# Designing a Minibinder Against LptE

The target was the LPS-assembly lipoprotein LptE from Moraxellaceae.

Target sequence: MGTAGMKQPRILTGITLRHLSLSLALGLAAVSMYGCGFHLRGTQTAAIPVAYKNVQVDLPKQAEALREPLVVYLQSLGAMVNQDKSAPIIKITDYQQTRQLLSGRLTEVQLRLAITYHIESSLGEPLTIDYSVYSRRSYQYDIATVNTENQEEAHLIEEMNLDAAMQIARQLHAGRMQYATANDKTTAP

Starting binder: EPEFEFRFRDRDFDDEDREFYYRLFSFLYRQWRKNPGNREKYLRQFRFLRRYFREYGLEFRELQ

Folding the sequences together gives this model.
Amino acid sequence: MGTAGMKQPRILTGITLRHLSLSLALGLAAVSMYGCGFHLRGTQTAAIPVAYKNVQVDLPKQAEALREPLVVYLQSLGAMVNQDKSAPIIKITDYQQTRQLLSGRLTEVQLRLAITYHIESSLGEPLTIDYSVYSRRSYQYDIATVNTENQEEAHLIEEMNLDAAMQIARQLHAGRMQYATANDKTTAP
Amino acid sequence: EPEFEFRFRDRDFDDEDREFYYRLFSFLYRQWRKNPGNREKYLRQFRFLRRYFREYGLEFRELQ
Repeated sequence: MGTAGMKQPRILTGITLRHLSLSLALGLAAVSMYGCGFHLRGTQTAAIPVAYKNVQVDLPKQAEALREPLVVYLQSLGAMVNQDKSAPIIKITDYQQTRQLLSGRLTEVQLRLAITYHIESSLGEPLTIDYSVYSRRSYQYDIATVNTENQEEAHLIEEMNLDAAMQIARQLHAGRMQYATANDKTTAP
Repeated sequence: EPEFEFRFRDRDFDDEDREFYYRLFSFLYRQWRKNPGNREKYLRQFRFLRRYFREYGLEFRELQ
């Protein structure tokens, strides 16, 4: 006779809670397996991801040629650049511009640009792993036209910086950057 | 405001890349028109992108 008040909570609470946990875990695993479908680019990629609406850009002195095109390309994505000192920092951590003369039977000048960057907090904590972008150009060496050669090289170097800036902005727009601490802080209040 | 119409061969770009480049071209065009004192800044990037995309059969025109 005294079982009327006990017939609901026991079964629903125990079984439902356990099945909800398991279902949630399976749902999260499935979303992780599909990855690219979970991050619908149309909703987040109409502009840079929400985390990067306000960004700062920090470059070493030797990377100054990258600043203008990088800022312009970020702005094209809807970013406000260097307007908020508390915003994440796109930090150029390495900038390597090299010139190699290939002097075998053909004289060729090879220009290479390698840039490493990451995103860090305004306090300098890395938020992402390091990413690299590369640009390469070449031209034939002509002893008879040294002045023309200098103008061509300067033009190619400018193009490599524009190319590198575009690659960085494209990577940020894609929103596929791996966080340096991807396993933690998923629900910070 | 004029818009751009441009085409890529489908196999060369996915939808994300097309949107990225459409936004970039549109932004550079608007800034170039809006900021006559800064035209060289945006023309450099615009010329680079036009050259870069020529090999992908990029065709674009200003919509009227």

All structures, and all effects of changes on binding, were computed rather than measured.

## Trial 1

E16A/Y21R/F27L, in the binder's first helix, underperformed the starting baseline in silico. Binder Glu16 had formed a salt bridge with target Arg176, Tyr21 had rested on target Met166, and Phe27 on target Gln75 and Ser76. The variant could not be placed reliably, so the loss of these contacts was only a possible cause.

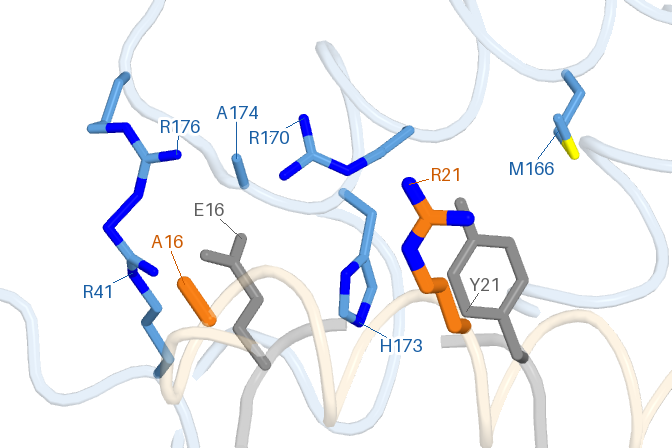
E16A/Y21R overlaid on the baseline pose near target Met166 and Arg176, with old side chains gray, new ones orange and target residues blue. Here and below, any dashes link polar atoms that lie close in one sampled model; the discussion ignores those that don't recur across predictions.

## Trial 2

F27H/K41H performed about as well as the baseline and was not adopted. Binder His27 still covered target Gln75 and Ser76, suggesting that another ring could serve there. In the second helix, His41 hydrogen-bonded to target Glu68 but lacked the lysine's contact with target Val72.

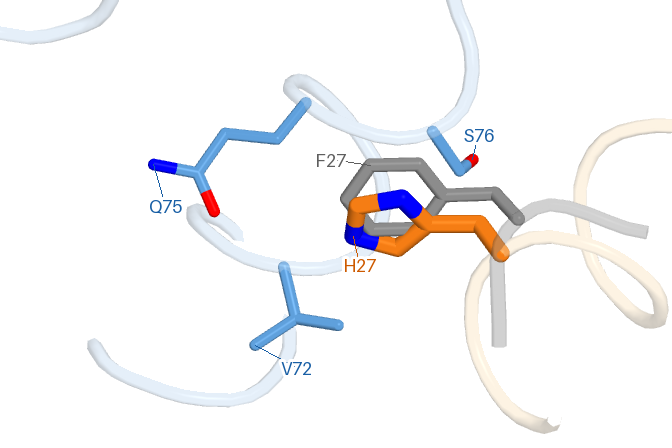
F27H beside target Val72, Gln75 and Ser76.

## Trial 3

D17E/F48M roughly matched the baseline, which was retained. Binder Glu17 preserved the salt bridge to target Arg170. Met48, in the second helix, left target Asp163 and Met166, but binder Tyr52 and Phe53 picked them up, perhaps compensating.

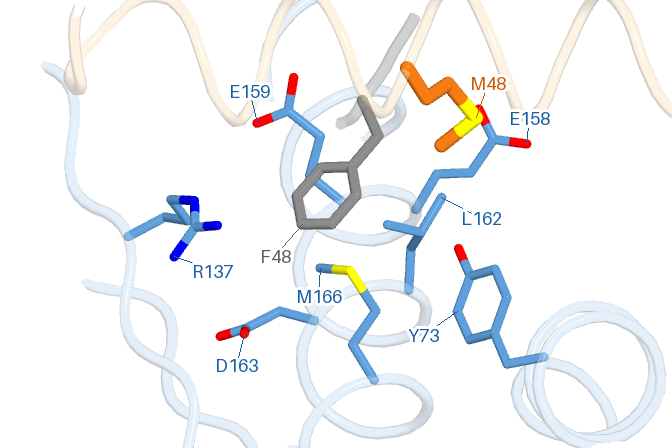
F48M among target Glu159, Leu162, Asp163 and Met166.

## Trial 4

F6L/Q45F far outperformed the baseline in silico and replaced it. In the binder's second helix, Gln45 had touched target Tyr73 and Leu162; Phe45 kept both and also reached target Pro69 and Val72. A ring plausibly suited this largely nonpolar patch better than an amide. Binder position 6, in a strand, made no lasting target contact, although its contribution was not separated.

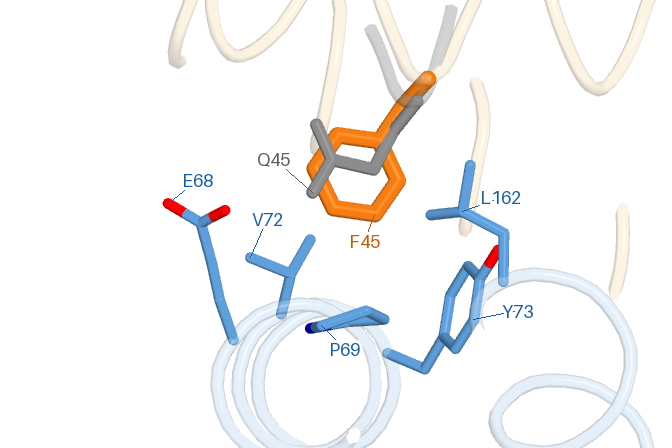
Q45F near target Pro69, Val72, Tyr73 and Leu162, with the old binder overlaid on the new pose.

## Trial 5

With L24I/K41F, the design underperformed the baseline. Ile24, in the binder's first helix, retained target Tyr73 but lost target Ser76, while Phe41 gave up the lysine's salt bridge to target Glu68. Either loss may have outweighed the ring's added contact with target Val72.

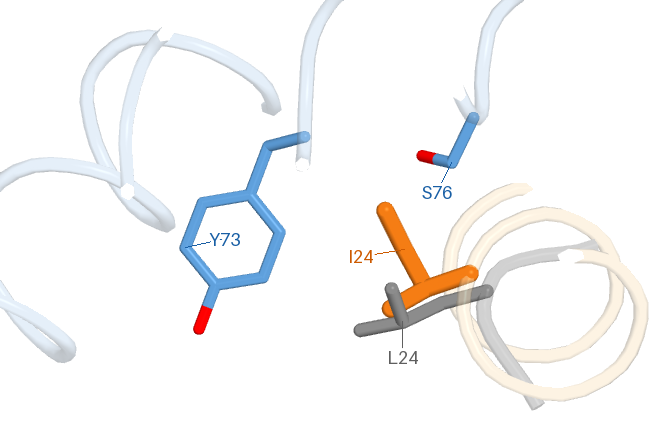
L24I beside target Tyr73 and Ser76.

## Trial 6

E16D/F25M/Y56N outperformed the baseline in silico and was carried forward. The binder's shorter Asp16 kept the salt bridge to target Arg176 and exchanged contact with target Ala174 for a backbone hydrogen bond to target His173. Binder positions 25 and 56 had no persistent target contacts before or after, but indirect effects remained possible.

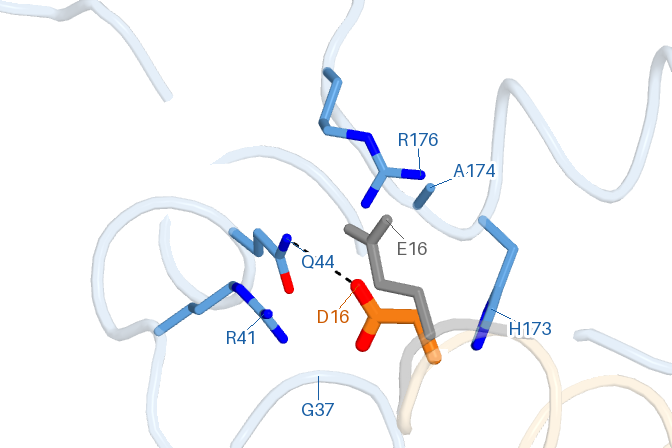
E16D near target His173, Ala174 and Arg176, with the old binder overlaid on the new pose.

## Trial 7

F20I/L24P/R51H underperformed severely and yielded no dependable pose. In the binder's first helix, Phe20 had nestled among target Leu77, Met166, Ala169, Arg170 and His173, a space isoleucine might fill poorly. Proline could have distorted that helix, and binder His51 was unlikely to sustain the arginine's salt bridge to target Glu159.

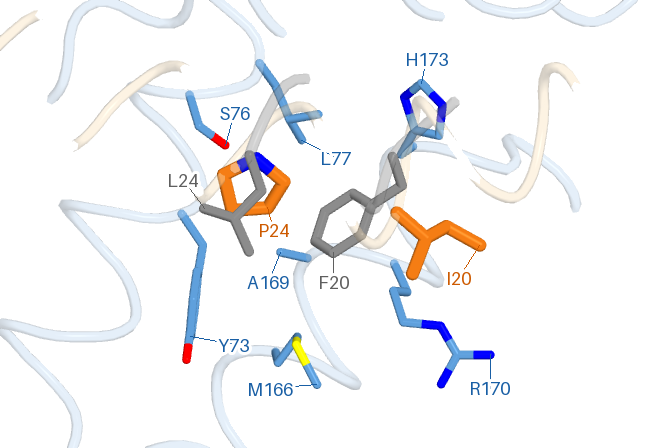
F20I/L24P overlaid on the baseline pose near target Tyr73, Leu77, Met166 and His173.

## Trial 8

The D17E/L49F variant underperformed the baseline. Binder Phe49, in the second helix, added target Tyr73, but binder Tyr21 and Phe48 lost target Met166, and Glu17 failed to pair with target Arg170. Because D17E had been tolerated in trial 3, crowding by the new ring was a plausible, unproven cause.

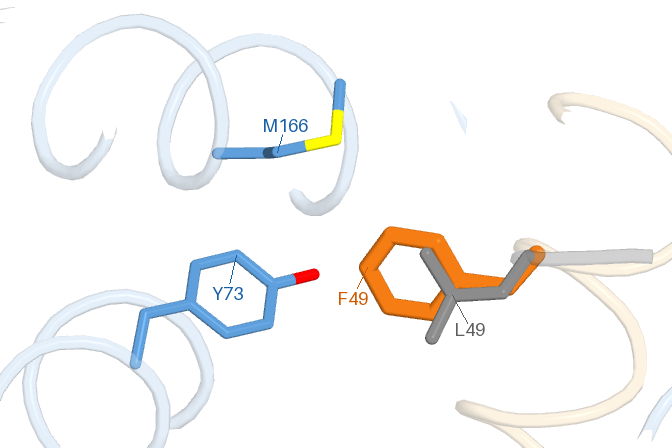
L49F near target Tyr73 and Met166, with the old binder overlaid on the new pose.

## Trial 9

F45N/F48A/R51N, all in the second helix, underperformed by a wide margin. Binder Asn45 hydrogen-bonded to target Tyr73 but lost the ring's other partners, Ala48 reached only target Leu162, and Asn51 lost the salt bridge to target Glu159. The hydrogen bond apparently could not offset so much lost packing and charge pairing.

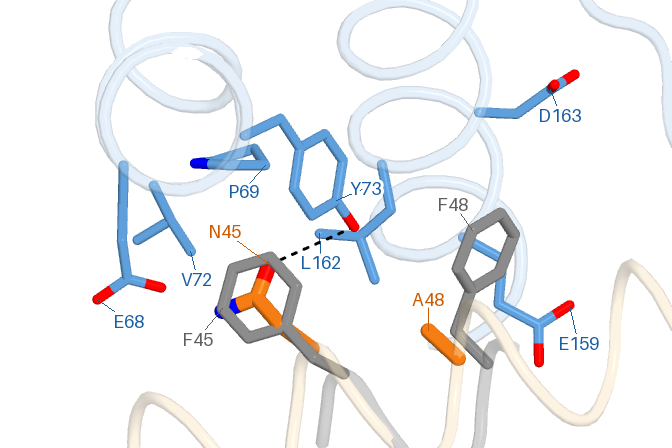
F45N/F48A facing target Pro69, Val72, Tyr73 and Leu162.

## Trial 10

E19Q/R44Q came out about level with the baseline and was set aside. Binder position 19 only grazed the target in either form. Gln44 lost the arginine's salt bridge to target Glu158, suggesting that this pair was dispensable.

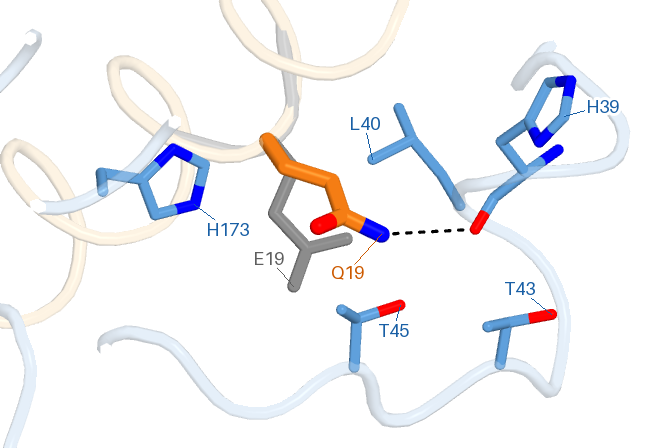
E19Q near target Leu40, Thr43, Thr45 and His173, with the old binder overlaid on the new pose.

## Trial 11

D15F/F20M greatly underperformed in silico, and its placement was uncertain. Binder Asp15 had merely brushed target His39, whereas Phe20 had been extensively engaged. As in trial 7, removing that ring was the likelier cause, though the change was not tested alone.

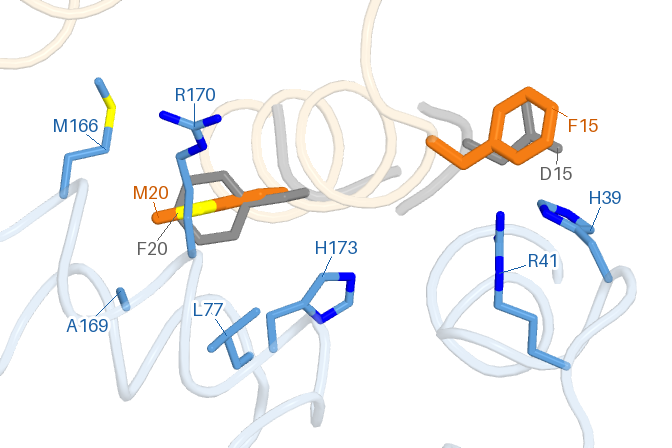
D15F/F20M overlaid on the baseline pose near target His39, Leu77, Met166 and His173.

## Trial 12

The changes L24I/Y52G underperformed heavily. Binder Ile24 kept target Tyr73 and added target Leu77, but Gly52 lost the tyrosine's contact with target Met166. Glycine may also have loosened the second helix. Isoleucine could not be cleared, having also appeared in trial 5.

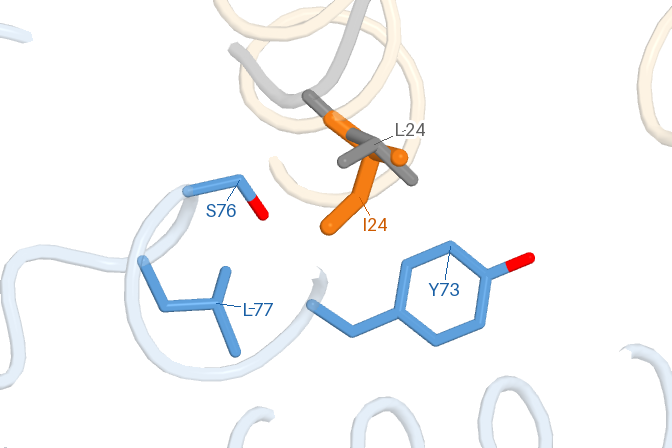
L24I near target Tyr73, Ser76 and Leu77, with the old binder overlaid on the new pose.

## Trial 13

R23A/L24R strongly underperformed the baseline, with no trustworthy model of the complex. Binder Arg23 had only skimmed target Ser76 and Leu77, while Leu24 had lain against target Tyr73. Placing a charge at the leucine's nonpolar site was probably costly.

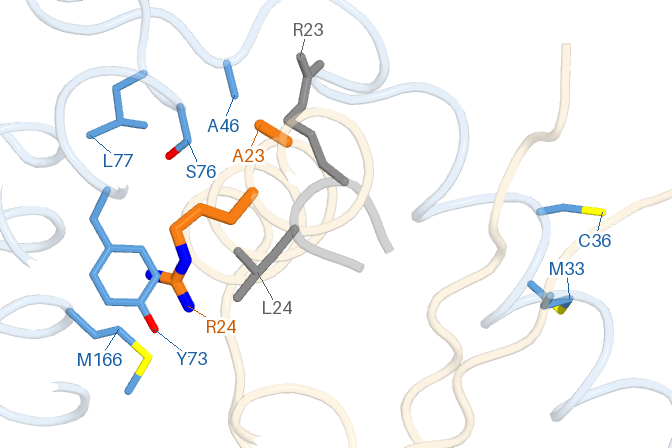
R23A/L24R with target Tyr73, Ser76, Leu77 and Met166.

## Trial 14

D14S/L28I outperformed in silico and became the baseline. Ser14, in a binder loop, gave up a salt bridge to target Arg176, and binder position 28 stayed marginal to target Val72. As the pose shifted, binder Leu24 gained target Leu77 and Met166, and Glu19 gained target His173, while Tyr21 lost target Met166 and Arg170. This repacking may have helped; the changed residues' own contacts did not explain the gain.

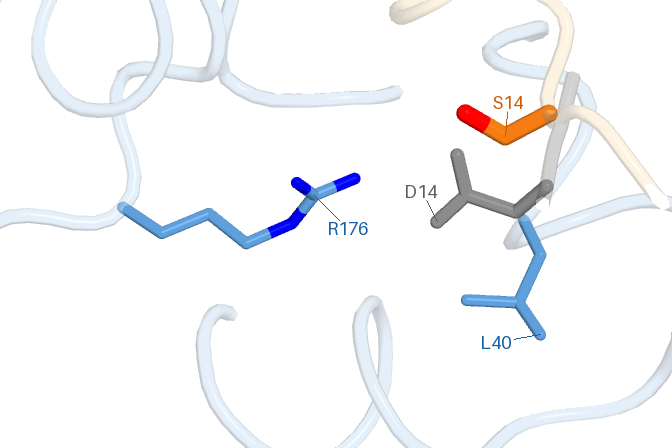
D14S near target Leu40 and Arg176.

## Trial 15

D15E/D16E/R23I made little predicted difference and was not kept. Binder position 15 remained without a steady partner, Glu16 preserved the bonds to target His173 and Arg176, and Ile23 touched target Leu77 as arginine had. Either acid therefore seemed acceptable at position 16.

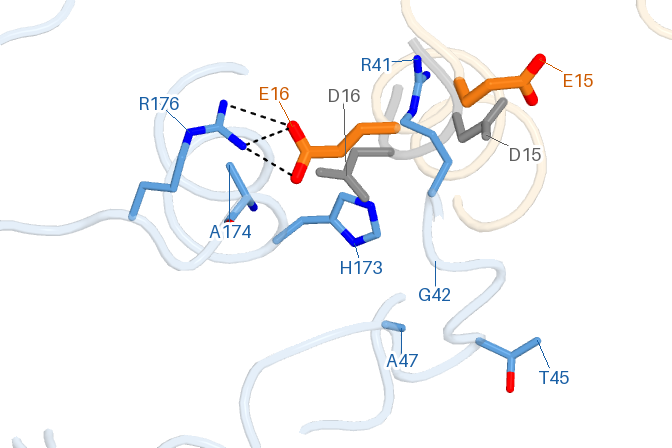
D15E/D16E near target His173, Ala174 and Arg176.

## Trial 16

With D17L/L24R, the design underperformed sharply. Binder Leu17 touched target Arg170 but could not pair with its charge. Arg24 hydrogen-bonded to target Ser76 and abandoned target Tyr73 and Met166. Together with trial 13, this suggested that position 24 needed a nonpolar side chain.

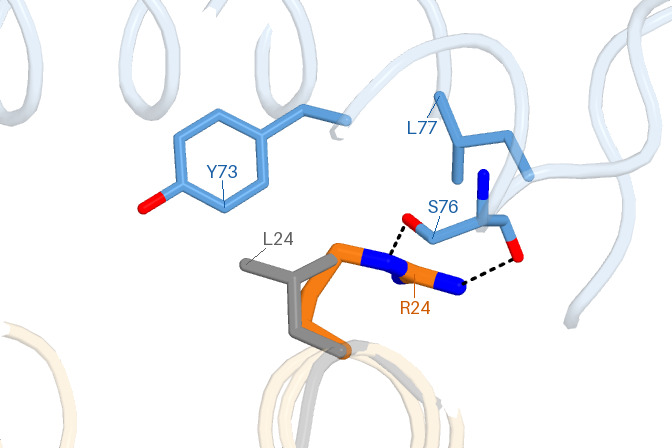
L24R near target Tyr73, Ser76 and Leu77, with the old binder overlaid on the new pose.

## Trial 17

D16N/R44S/F48Y performed on a par with the baseline, which stood. Binder Asn16 hydrogen-bonded to target His173, but the salt bridges to target Arg176 and Glu158 disappeared. Binder Tyr48 preserved the ring's packing and added a hydrogen bond to target Asp163, possibly balancing those losses.

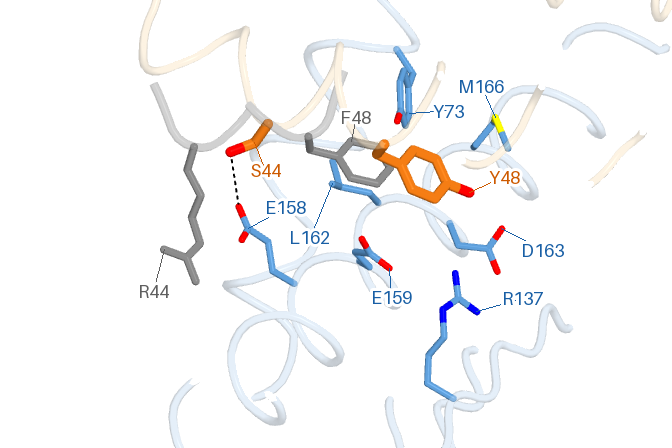
R44S/F48Y among target Glu158, Leu162, Asp163 and Met166.

## What the predictions favored

The best design came from trial 14. It carried F6L/D14S/E16D/F25M/L28I/Q45F/Y56N and far outperformed the start in silico, with a confidently predicted interface.

Final binder: EPEFELRFRDRDFSDDDREFYYRLMSFIYRQWRKNPGNREKYLRFFRFLRRYFRENGLEFRELQ

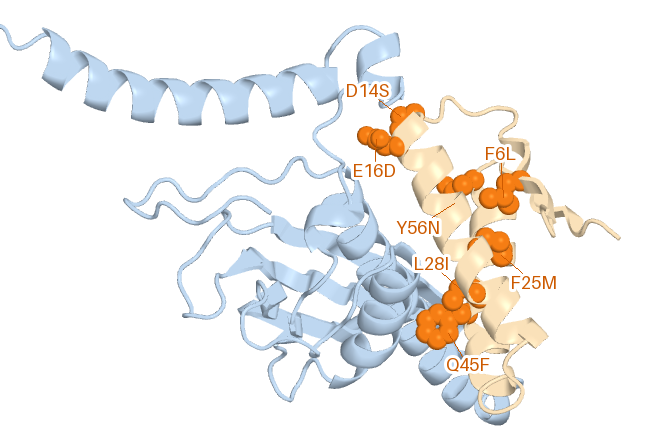
The final complex, with the target pale blue, the binder pale orange and side chains differing from the start as orange spheres.

The predictions favored a nonpolar face spanning two binder helices. On the first, Phe20 fitted between target Leu77, Met166 and His173, and Leu24 met target Tyr73, Leu77 and Met166. On the second, Phe45 covered target Pro69, Val72, Tyr73 and Leu162, while Phe48 and Tyr52 lay against target Met166. Position 48 appeared to accept other large side chains, namely methionine and tyrosine.

Around this core, binder Asp16 and Asp17 paired with target Arg176 and Arg170, and binder Lys41, Arg44 and Arg51 with target Glu68, Glu158 and Glu159. The charges at binder positions 16 and 44 seemed negotiable.

Because changes came in groups, individual preferences remained inferences. The predictions argued against replacing binder Phe20, putting arginine, proline or even isoleucine at position 24, enlarging Leu49, or trading the rings at 45, 48 and 52 for small side chains or polar amides.